The target was a DUF1493 domain-containing protein from Burkholderiaceae.

Target sequence: MDKLWPEVEAFVRKEAGVSARKLITPLTSLEDDLDITGDDAGEFMVRFFEHFRIEVGDYDFNRYFLTEGSGVALLFTMFSKKRRESLKRVPLTVGMLVNAVRLKRWDSSQIELLHDT

Starting minibinder sequence: SPELERNFRRIQRHFGKGYSLRELEELHRIAVAVMALYIREGDIDEEGAELARMTIEYLRELIEEARRRQ

Predicted complex (target, then binder):
């Protein structure tokens, strides 16, 4: 069924240095579960698009990843309800990476369908 | 809450990146001041207050660890 899963899982493990002991599922979040953030996230996604030959489409880094700032800026942001709400991001999961490989193009509305209820 | 856990992990990842003792002490003072500022302005909710408390405690732990290495 999902012949793409082994290829995408292997890519994620290699590029993010994920231990063989750590379970990766379609719901595994790149940032929250695998600690892929900041410049690492940018490099990861470039390599992902190149490796699987995926068209960039409407990919927007800021939709999925929080840009790293200073520690002071983080304090002002995270303690404030208003500022936290303005920084909400869509979690980027490994399942979404599989969807992108299947579609050959980053179409955020289709890729994010895994979050439908 | 999952959102609280998510945001605290972001905080832990950032502050766990090897700040010096002096930097950690300054960040701790600033965290207390920011919490107090937002309480005064009414711009803090239950989650923000809990994040602030957890962050201040985490910075205190990092400071204690850094002091033991001196």
């Amino acid at each position: 069924m999902d012949k793409l899963w082994p290829e995408v899982e292997a890519f994620v493990r290699k590029e993010a240095g994920v231990s063989a002991r750590k379970l990766i599922t379609p719901l595994t979040s790149l940032e929250d579960d695998l600690d892929i953030t900041g410049d690492d996230a940018g490099e990861f996604m470039v390599r992902f698009f190149e490796h699987f030959r995926i068209e960039v489409g409407d990919y927007d880094f800021n939709r999925y990843f929080l840009t790293e700032g200073s520690g002071v800026a983080l304090l002002f942001t995270m303690f404030s309800k208003k500022r936290r709400e303005s920084l909400k991001r869509v979690p980027l999961t490994v399942g979404m990476l599989v969807n992108a490989v299947r579609l050959k193009r980053w179409d955020s509305s289709q890729i994010e369908l895994l979050h439908d209820t | 809450s999952p959102e609280l856990e998510r945001n605290f992990r972001r905080i832990q990842r950032h502050f766990g990146k090897g700040y010096s003792l002096r930097e950690l002490e300054e960040l701790h003072r600033i965290a207390v001041a920011v919490m107090a500022l937002y309480i005064r302005e009414g711009d803090i909710d239950e989650e923000g207050a809990e994040l602030a408390r957890m962050t201040i405690e985490y910075l205190r732990e990092l400071i204690e660890e850094a002091r033991r290495r001196q």

All structures and binding outcomes described here were computed, and none was measured in an assay.

The first step changed binder methionine 35 to valine, and the design was expected to bind about as well as before. In the second helix, methionine had only grazed target Phe79, whereas valine packed against it. The closer contact brought no clear benefit, so the starting design remained the running best.

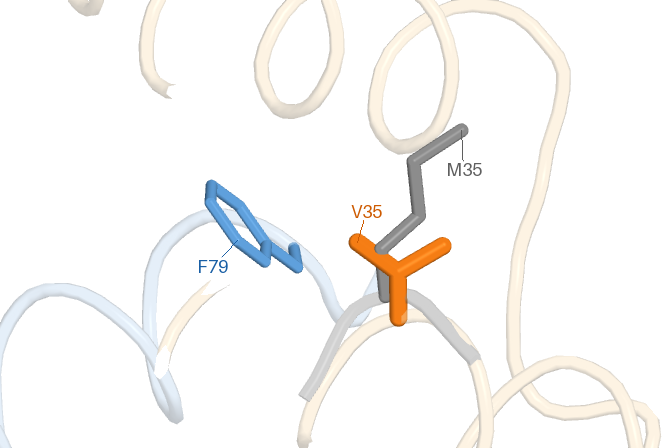
Methionine 35 to valine beside target Phe79, with the old side chain gray, the new one orange and target residues blue. These views use one predicted model apiece and draw its polar contacts as dashes; the text counts only contacts that most of the models share.

Arginine 9 to lysine and arginine 10 to tyrosine, both in the binder's first helix, gave what was expected to be a stronger binder. Position 9 lost its hydrogen bond to the backbone of target Asp32. Position 10 traded a salt bridge with target Glu31 for packing on target Leu66 and Leu74, a greasy patch that plausibly suited an aromatic ring. Both substitutions were carried forward.

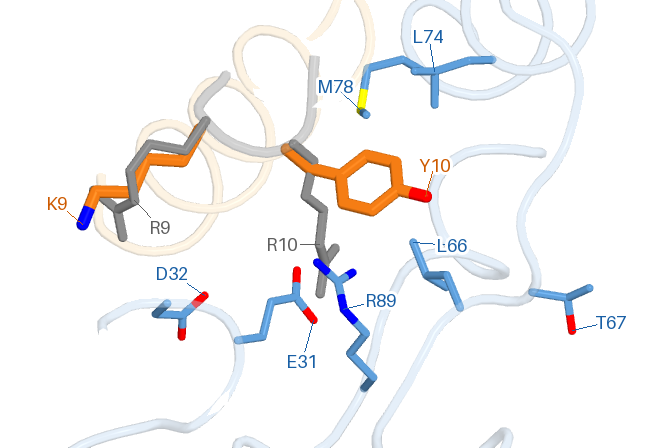
Arginine 10 to tyrosine and arginine 9 to lysine near target Glu31, Asp32, Leu66 and Leu74.

The next step combined binder lysine 9 to arginine, tyrosine 38 to leucine and threonine 55 to serine. Again the design was expected to be a stronger binder, and it became the running best. Leu38 lost tyrosine's hydrogen bonds to target Phe76 and Arg83 but still packed on target Phe79 and Ser80. Binder positions 9 and 55 kept their contacts, leaving the gain without an obvious explanation.

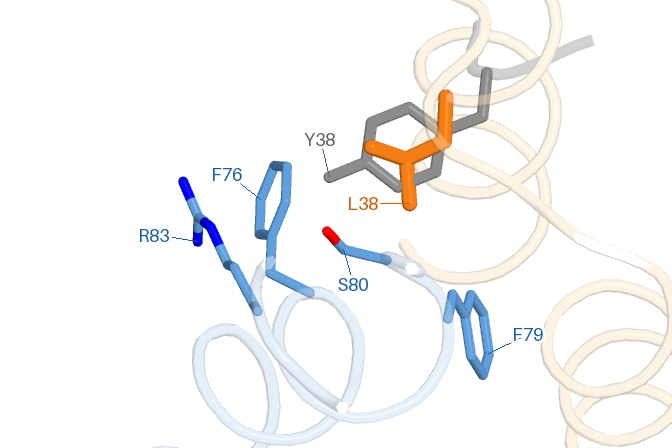
Tyrosine 38 to leucine among target Phe76, Phe79, Ser80 and Arg83.

With asparagine 7 to phenylalanine, tyrosine 10 to arginine and histidine 14 to leucine, the design was expected to be a much weaker binder. No reliable bound arrangement emerged. The original residues had all packed on target Leu74 or Met78, and binder Asn7 had hydrogen-bonded to target Arg89, but blame could not be apportioned.

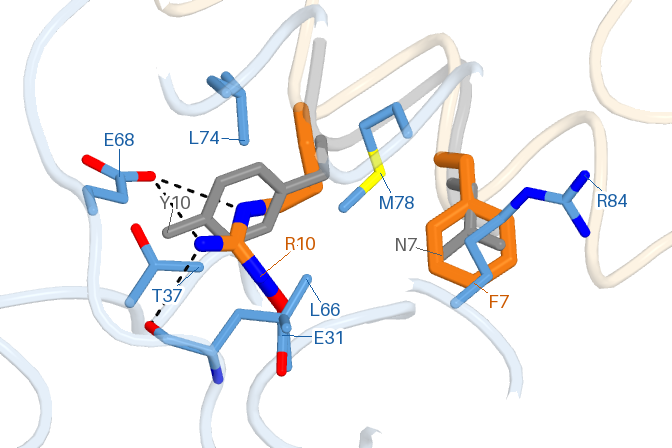
Tyrosine 10 to arginine and asparagine 7 to phenylalanine near target Leu66, Leu74 and Met78.

Changing binder leucine 37 to isoleucine and aspartate 43 to glutamine also produced what was expected to be a much weaker binder. Position 37 lost its packing on target Phe76. In the binder's loop, Asp43 had hydrogen-bonded to target Ser80 and the backbones of Lys81 and Lys82; glutamine kept only a backbone-to-backbone bond with Lys81. The longer, uncharged side chain perhaps fitted this network poorly.

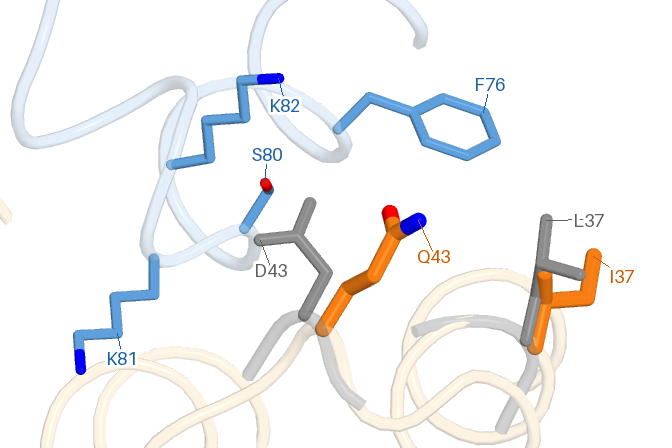
Aspartate 43 to glutamine and leucine 37 to isoleucine beside target Phe76, Ser80, Lys81 and Lys82.

Binder leucine 27 to histidine, leucine 38 to tyrosine and isoleucine 44 to leucine left predicted binding about unchanged. His27 added contact with target Val72, Tyr38 regained its hydrogen bond to the backbone of target Phe76, and Leu44 packed on target Phe79. Losses elsewhere may have offset these gains, and the running best stood.

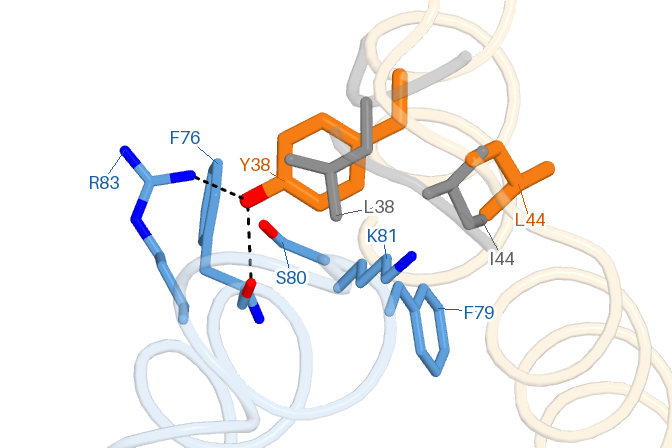
Leucine 38 to tyrosine and isoleucine 44 to leucine near target Phe76, Phe79 and Ser80.

Asparagine 7 to tryptophan, paired with isoleucine 30 to tyrosine, was expected to make a far weaker binder. The complex could not be modelled with confidence. Asn7 had sat against target Met78 and Ile30 against target Val72, and either site may have lacked room for a large ring.

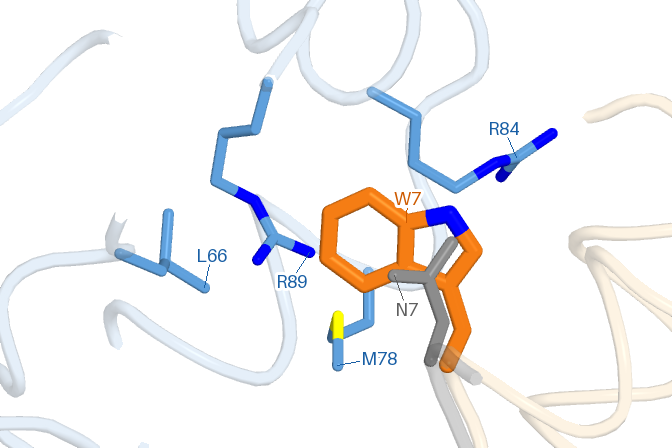
Asparagine 7 to tryptophan near target Met78, Arg84 and Arg89.

The following step changed only valine 34 to methionine, and this design was expected to be a much stronger binder. From the second helix, valine had packed on target Phe76 and Phe79; methionine kept both and also reached target Leu75. Its longer, flexible side chain probably filled this hydrophobic site more completely. The design became the running best.

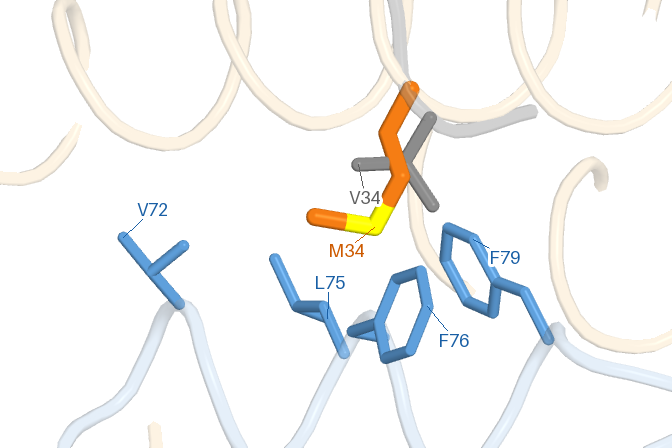
Valine 34 to methionine among target Leu75, Phe76 and Phe79.

Asparagine 7 to tryptophan was then tried alone, and the result was expected to be a much weaker binder. Tryptophan packed on target Leu66, Thr77, Met78 and Arg84, but asparagine's hydrogen bond to target Arg89 disappeared. So did binder Arg6's hold on Arg89 and binder Tyr10's packing on Met78. The ring apparently made its contacts at its neighbours' expense.

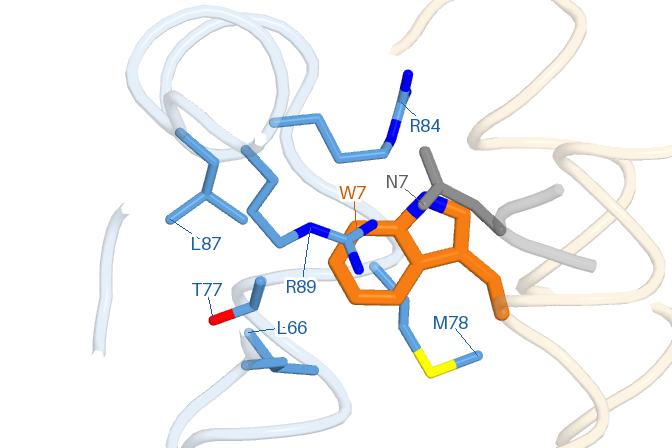
Asparagine 7 to tryptophan among target Leu66, Thr77, Met78, Arg84 and Arg89.

After arginine 6 to tyrosine and methionine 34 to histidine, the design was expected to be a far weaker binder. Its placement on the target was uncertain. The pair removed the charge that had bridged to target Glu31 and Asp32 and put a polar ring where methionine had met target Leu75, Phe76 and Phe79. Either could have been costly.

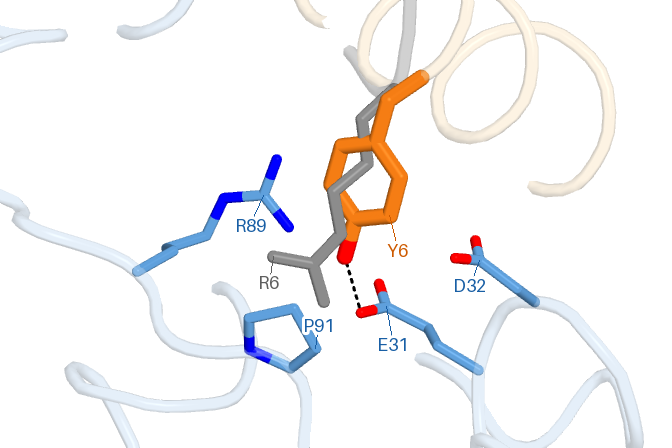
Arginine 6 to tyrosine near target Glu31, Asp32 and Arg89.

Phenylalanine 15 to isoleucine, aspartate 45 to tyrosine and alanine 52 to leucine were likewise expected to yield a much weaker binder. No dependable complex was found. Phe15 had covered target Gly71, Leu74 and Leu75, Asp45 had paired with target Arg84, and Ala52 had lain against target Phe79. Lost packing, lost charge and crowding were all possible causes.

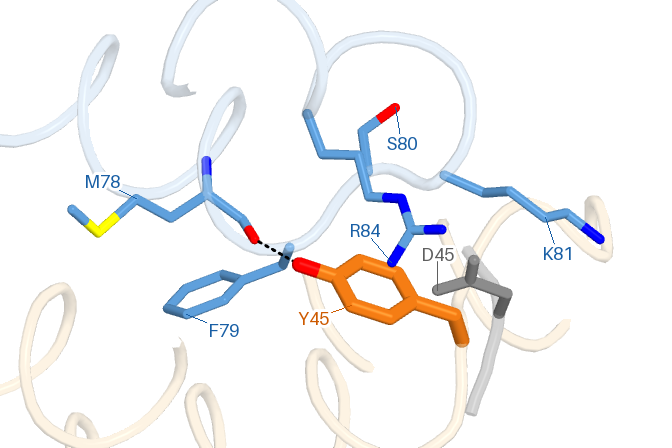
Aspartate 45 to tyrosine near target Lys81 and Arg84.

Another step took glutamate 3 to phenylalanine and isoleucine 44 to methionine, giving a design expected to be a far weaker binder. Both positions had scarcely met the target; now Phe3 packed on target Arg84 and Met44 on target Phe79. However, binder Arg6 and Asn7 lost their hydrogen bonds to target Arg89, which may have outweighed the new packing.

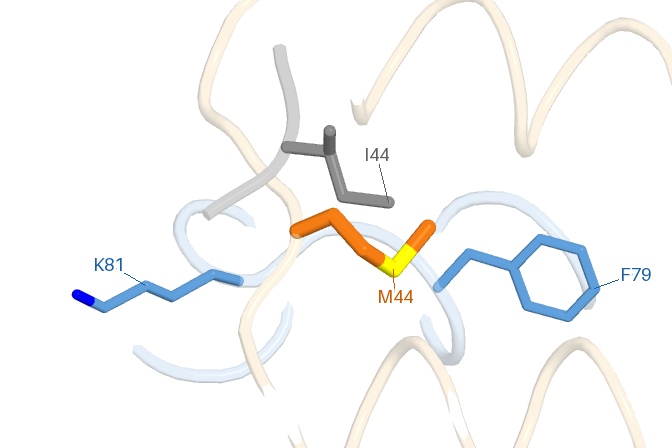
Isoleucine 44 to methionine beside target Phe79 and Lys81.

Asparagine 7 to tyrosine, arginine 13 to serine and aspartate 43 to glutamate together were expected to make a much weaker binder. The modelling settled on no convincing arrangement. The substitutions removed Arg13's charge opposite target Asp35, lengthened the side chain facing target Ser80 to Lys82, and again placed a ring at binder position 7. Their effects could not be separated.

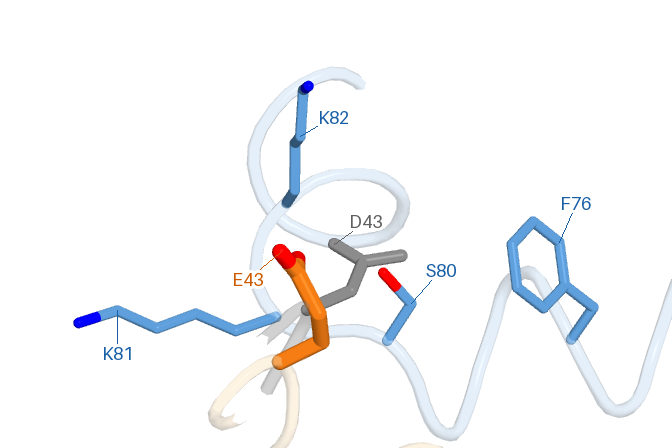
Aspartate 43 to glutamate near target Ser80, Lys81 and Lys82.

With aspartate 45 to glutamate alone, the design was expected to be a much weaker binder. Like aspartate, glutamate packed on target Lys81 and formed a salt bridge with target Arg84. Elsewhere, binder Lys17 lost its salt bridge to target Asp35 and binder Glu47 its packing on Arg84, but the contacts did not readily explain so large a drop.

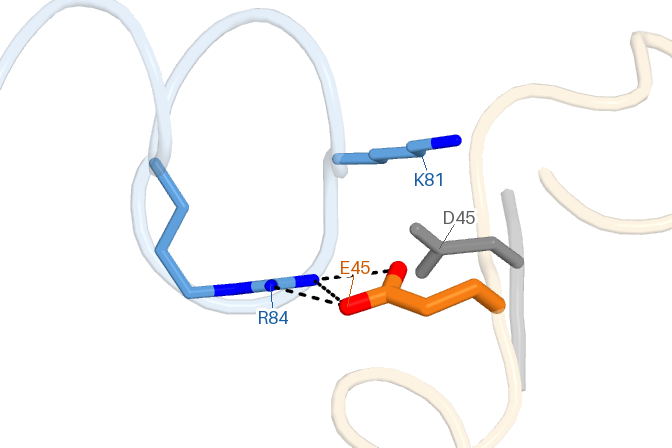
Aspartate 45 to glutamate beside target Lys81 and Arg84.

Arginine 6 to tryptophan, also made singly, was expected to give a far weaker binder. Tryptophan hydrogen-bonded to target Glu31 and packed on target Arg89, Val90 and Pro91, but could not reproduce arginine's salt bridges to target Glu31 and Asp32. Although binder Arg9 and Arg13 now paired with Asp32, the acidic patch seemed to favor a positive charge at position 6 itself.

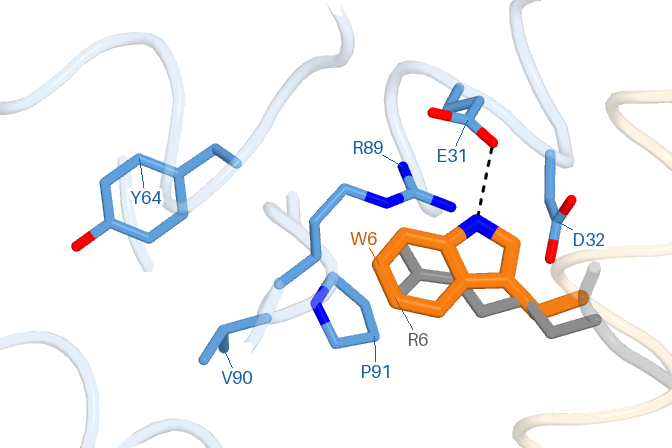
Arginine 6 to tryptophan among target Glu31, Asp32, Arg89, Val90 and Pro91.

When glutamate 3 to lysine was combined with aspartate 43 to threonine, the design was expected to be a much weaker binder. Lys3 made no lasting contact, where glutamate had brushed target Lys88. Thr43, like glutamine earlier, retained only the backbone-to-backbone bond with target Lys81. That repeated loss suggested aspartate mattered, though it was never replaced alone.

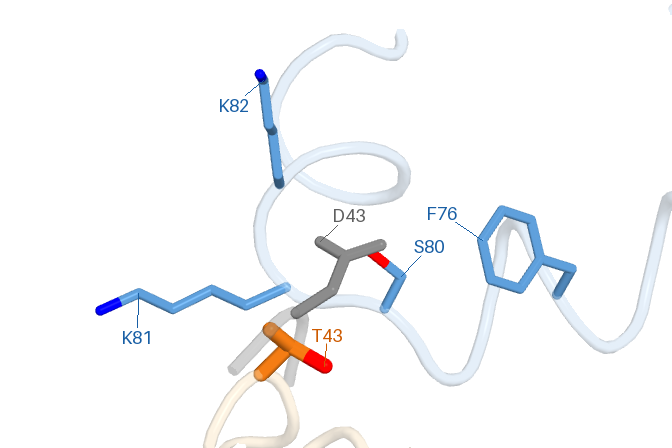
Aspartate 43 to threonine beside target Ser80, Lys81 and Lys82.

Arginine 6 to leucine with aspartate 45 to threonine was expected to make a far weaker binder. Leu6 still packed on target Asp32 and Thr45 on target Lys81, but their salt bridges were gone. Neutral side chains presumably suited these charged surfaces poorly.

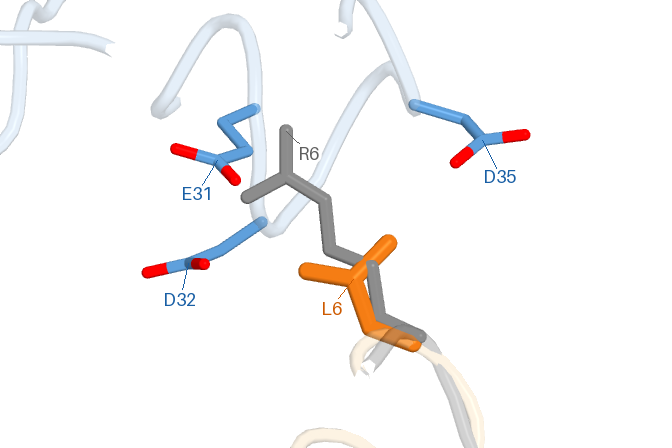
Arginine 6 to leucine near target Glu31, Asp32 and Asp35, with the old binder laid onto the new pose.

Tyrosine 10 to arginine, isoleucine 44 to aspartate and glutamate 47 to valine gave a design expected to be a much weaker binder. It had no trustworthy position on the target. Tyr10 had packed broadly, including on target Leu66, Leu74 and Met78, and Glu47 had paired with target Arg84. Ile44 had made little contact, but any of the three changes could have contributed.

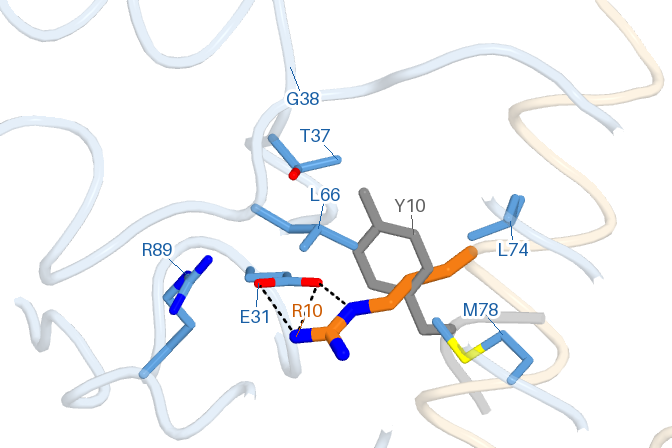
Tyrosine 10 to arginine near target Glu31, Thr37, Leu66, Leu74 and Met78.

The best design overall came from the valine 34 to methionine step, and also carried tyrosine 10, leucine 38 and serine 55. It had a confidently modelled interface and was expected to be a much stronger binder than the starting design.

Final sequence: SPELERNFRYIQRHFGKGYSLRELEELHRIAVAMMALLIREGDIDEEGAELARMSIEYLRELIEEARRRQ

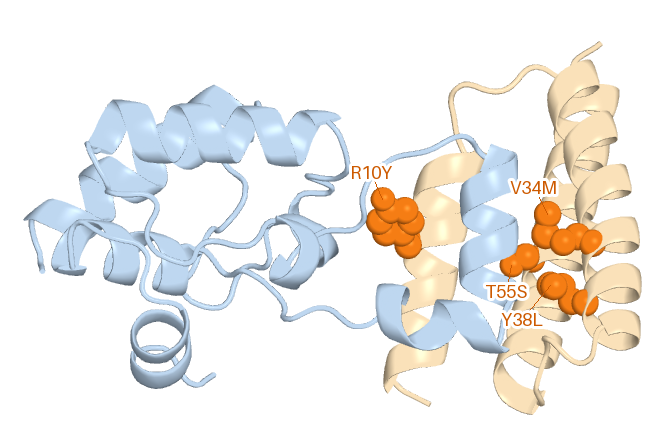
The whole final complex, with the target pale blue, the binder pale orange and side chains that differ from the start as orange spheres.

The predictions favored a hydrophobic centre flanked by matched charges. The clearest gain came from a long, flexible, nonpolar side chain at binder position 34, against target Leu75, Phe76 and Phe79. Binder Tyr10 and Phe15 supplied aromatic packing around target Leu74, although neither was tested alone, while binder Leu38, Ala52 and Ser55 lay against target Phe79.

On one flank, the predictions favored binder Arg6 facing target Glu31 and Asp32, with binder Arg13 and Lys17 pairing with target Asp35. Small, polar binder Asn7 linked to target Arg89. On the other flank, they favored short acidic side chains: binder Asp43 against target Ser80 to Lys82, and binder Asp45, alongside Glu47, against target Arg84.

They disfavored aromatic rings at binder position 7, loss of the charge at position 6, and replacement of either loop aspartate, even by glutamate. Extra packing did not rescue designs that gave up these polar contacts.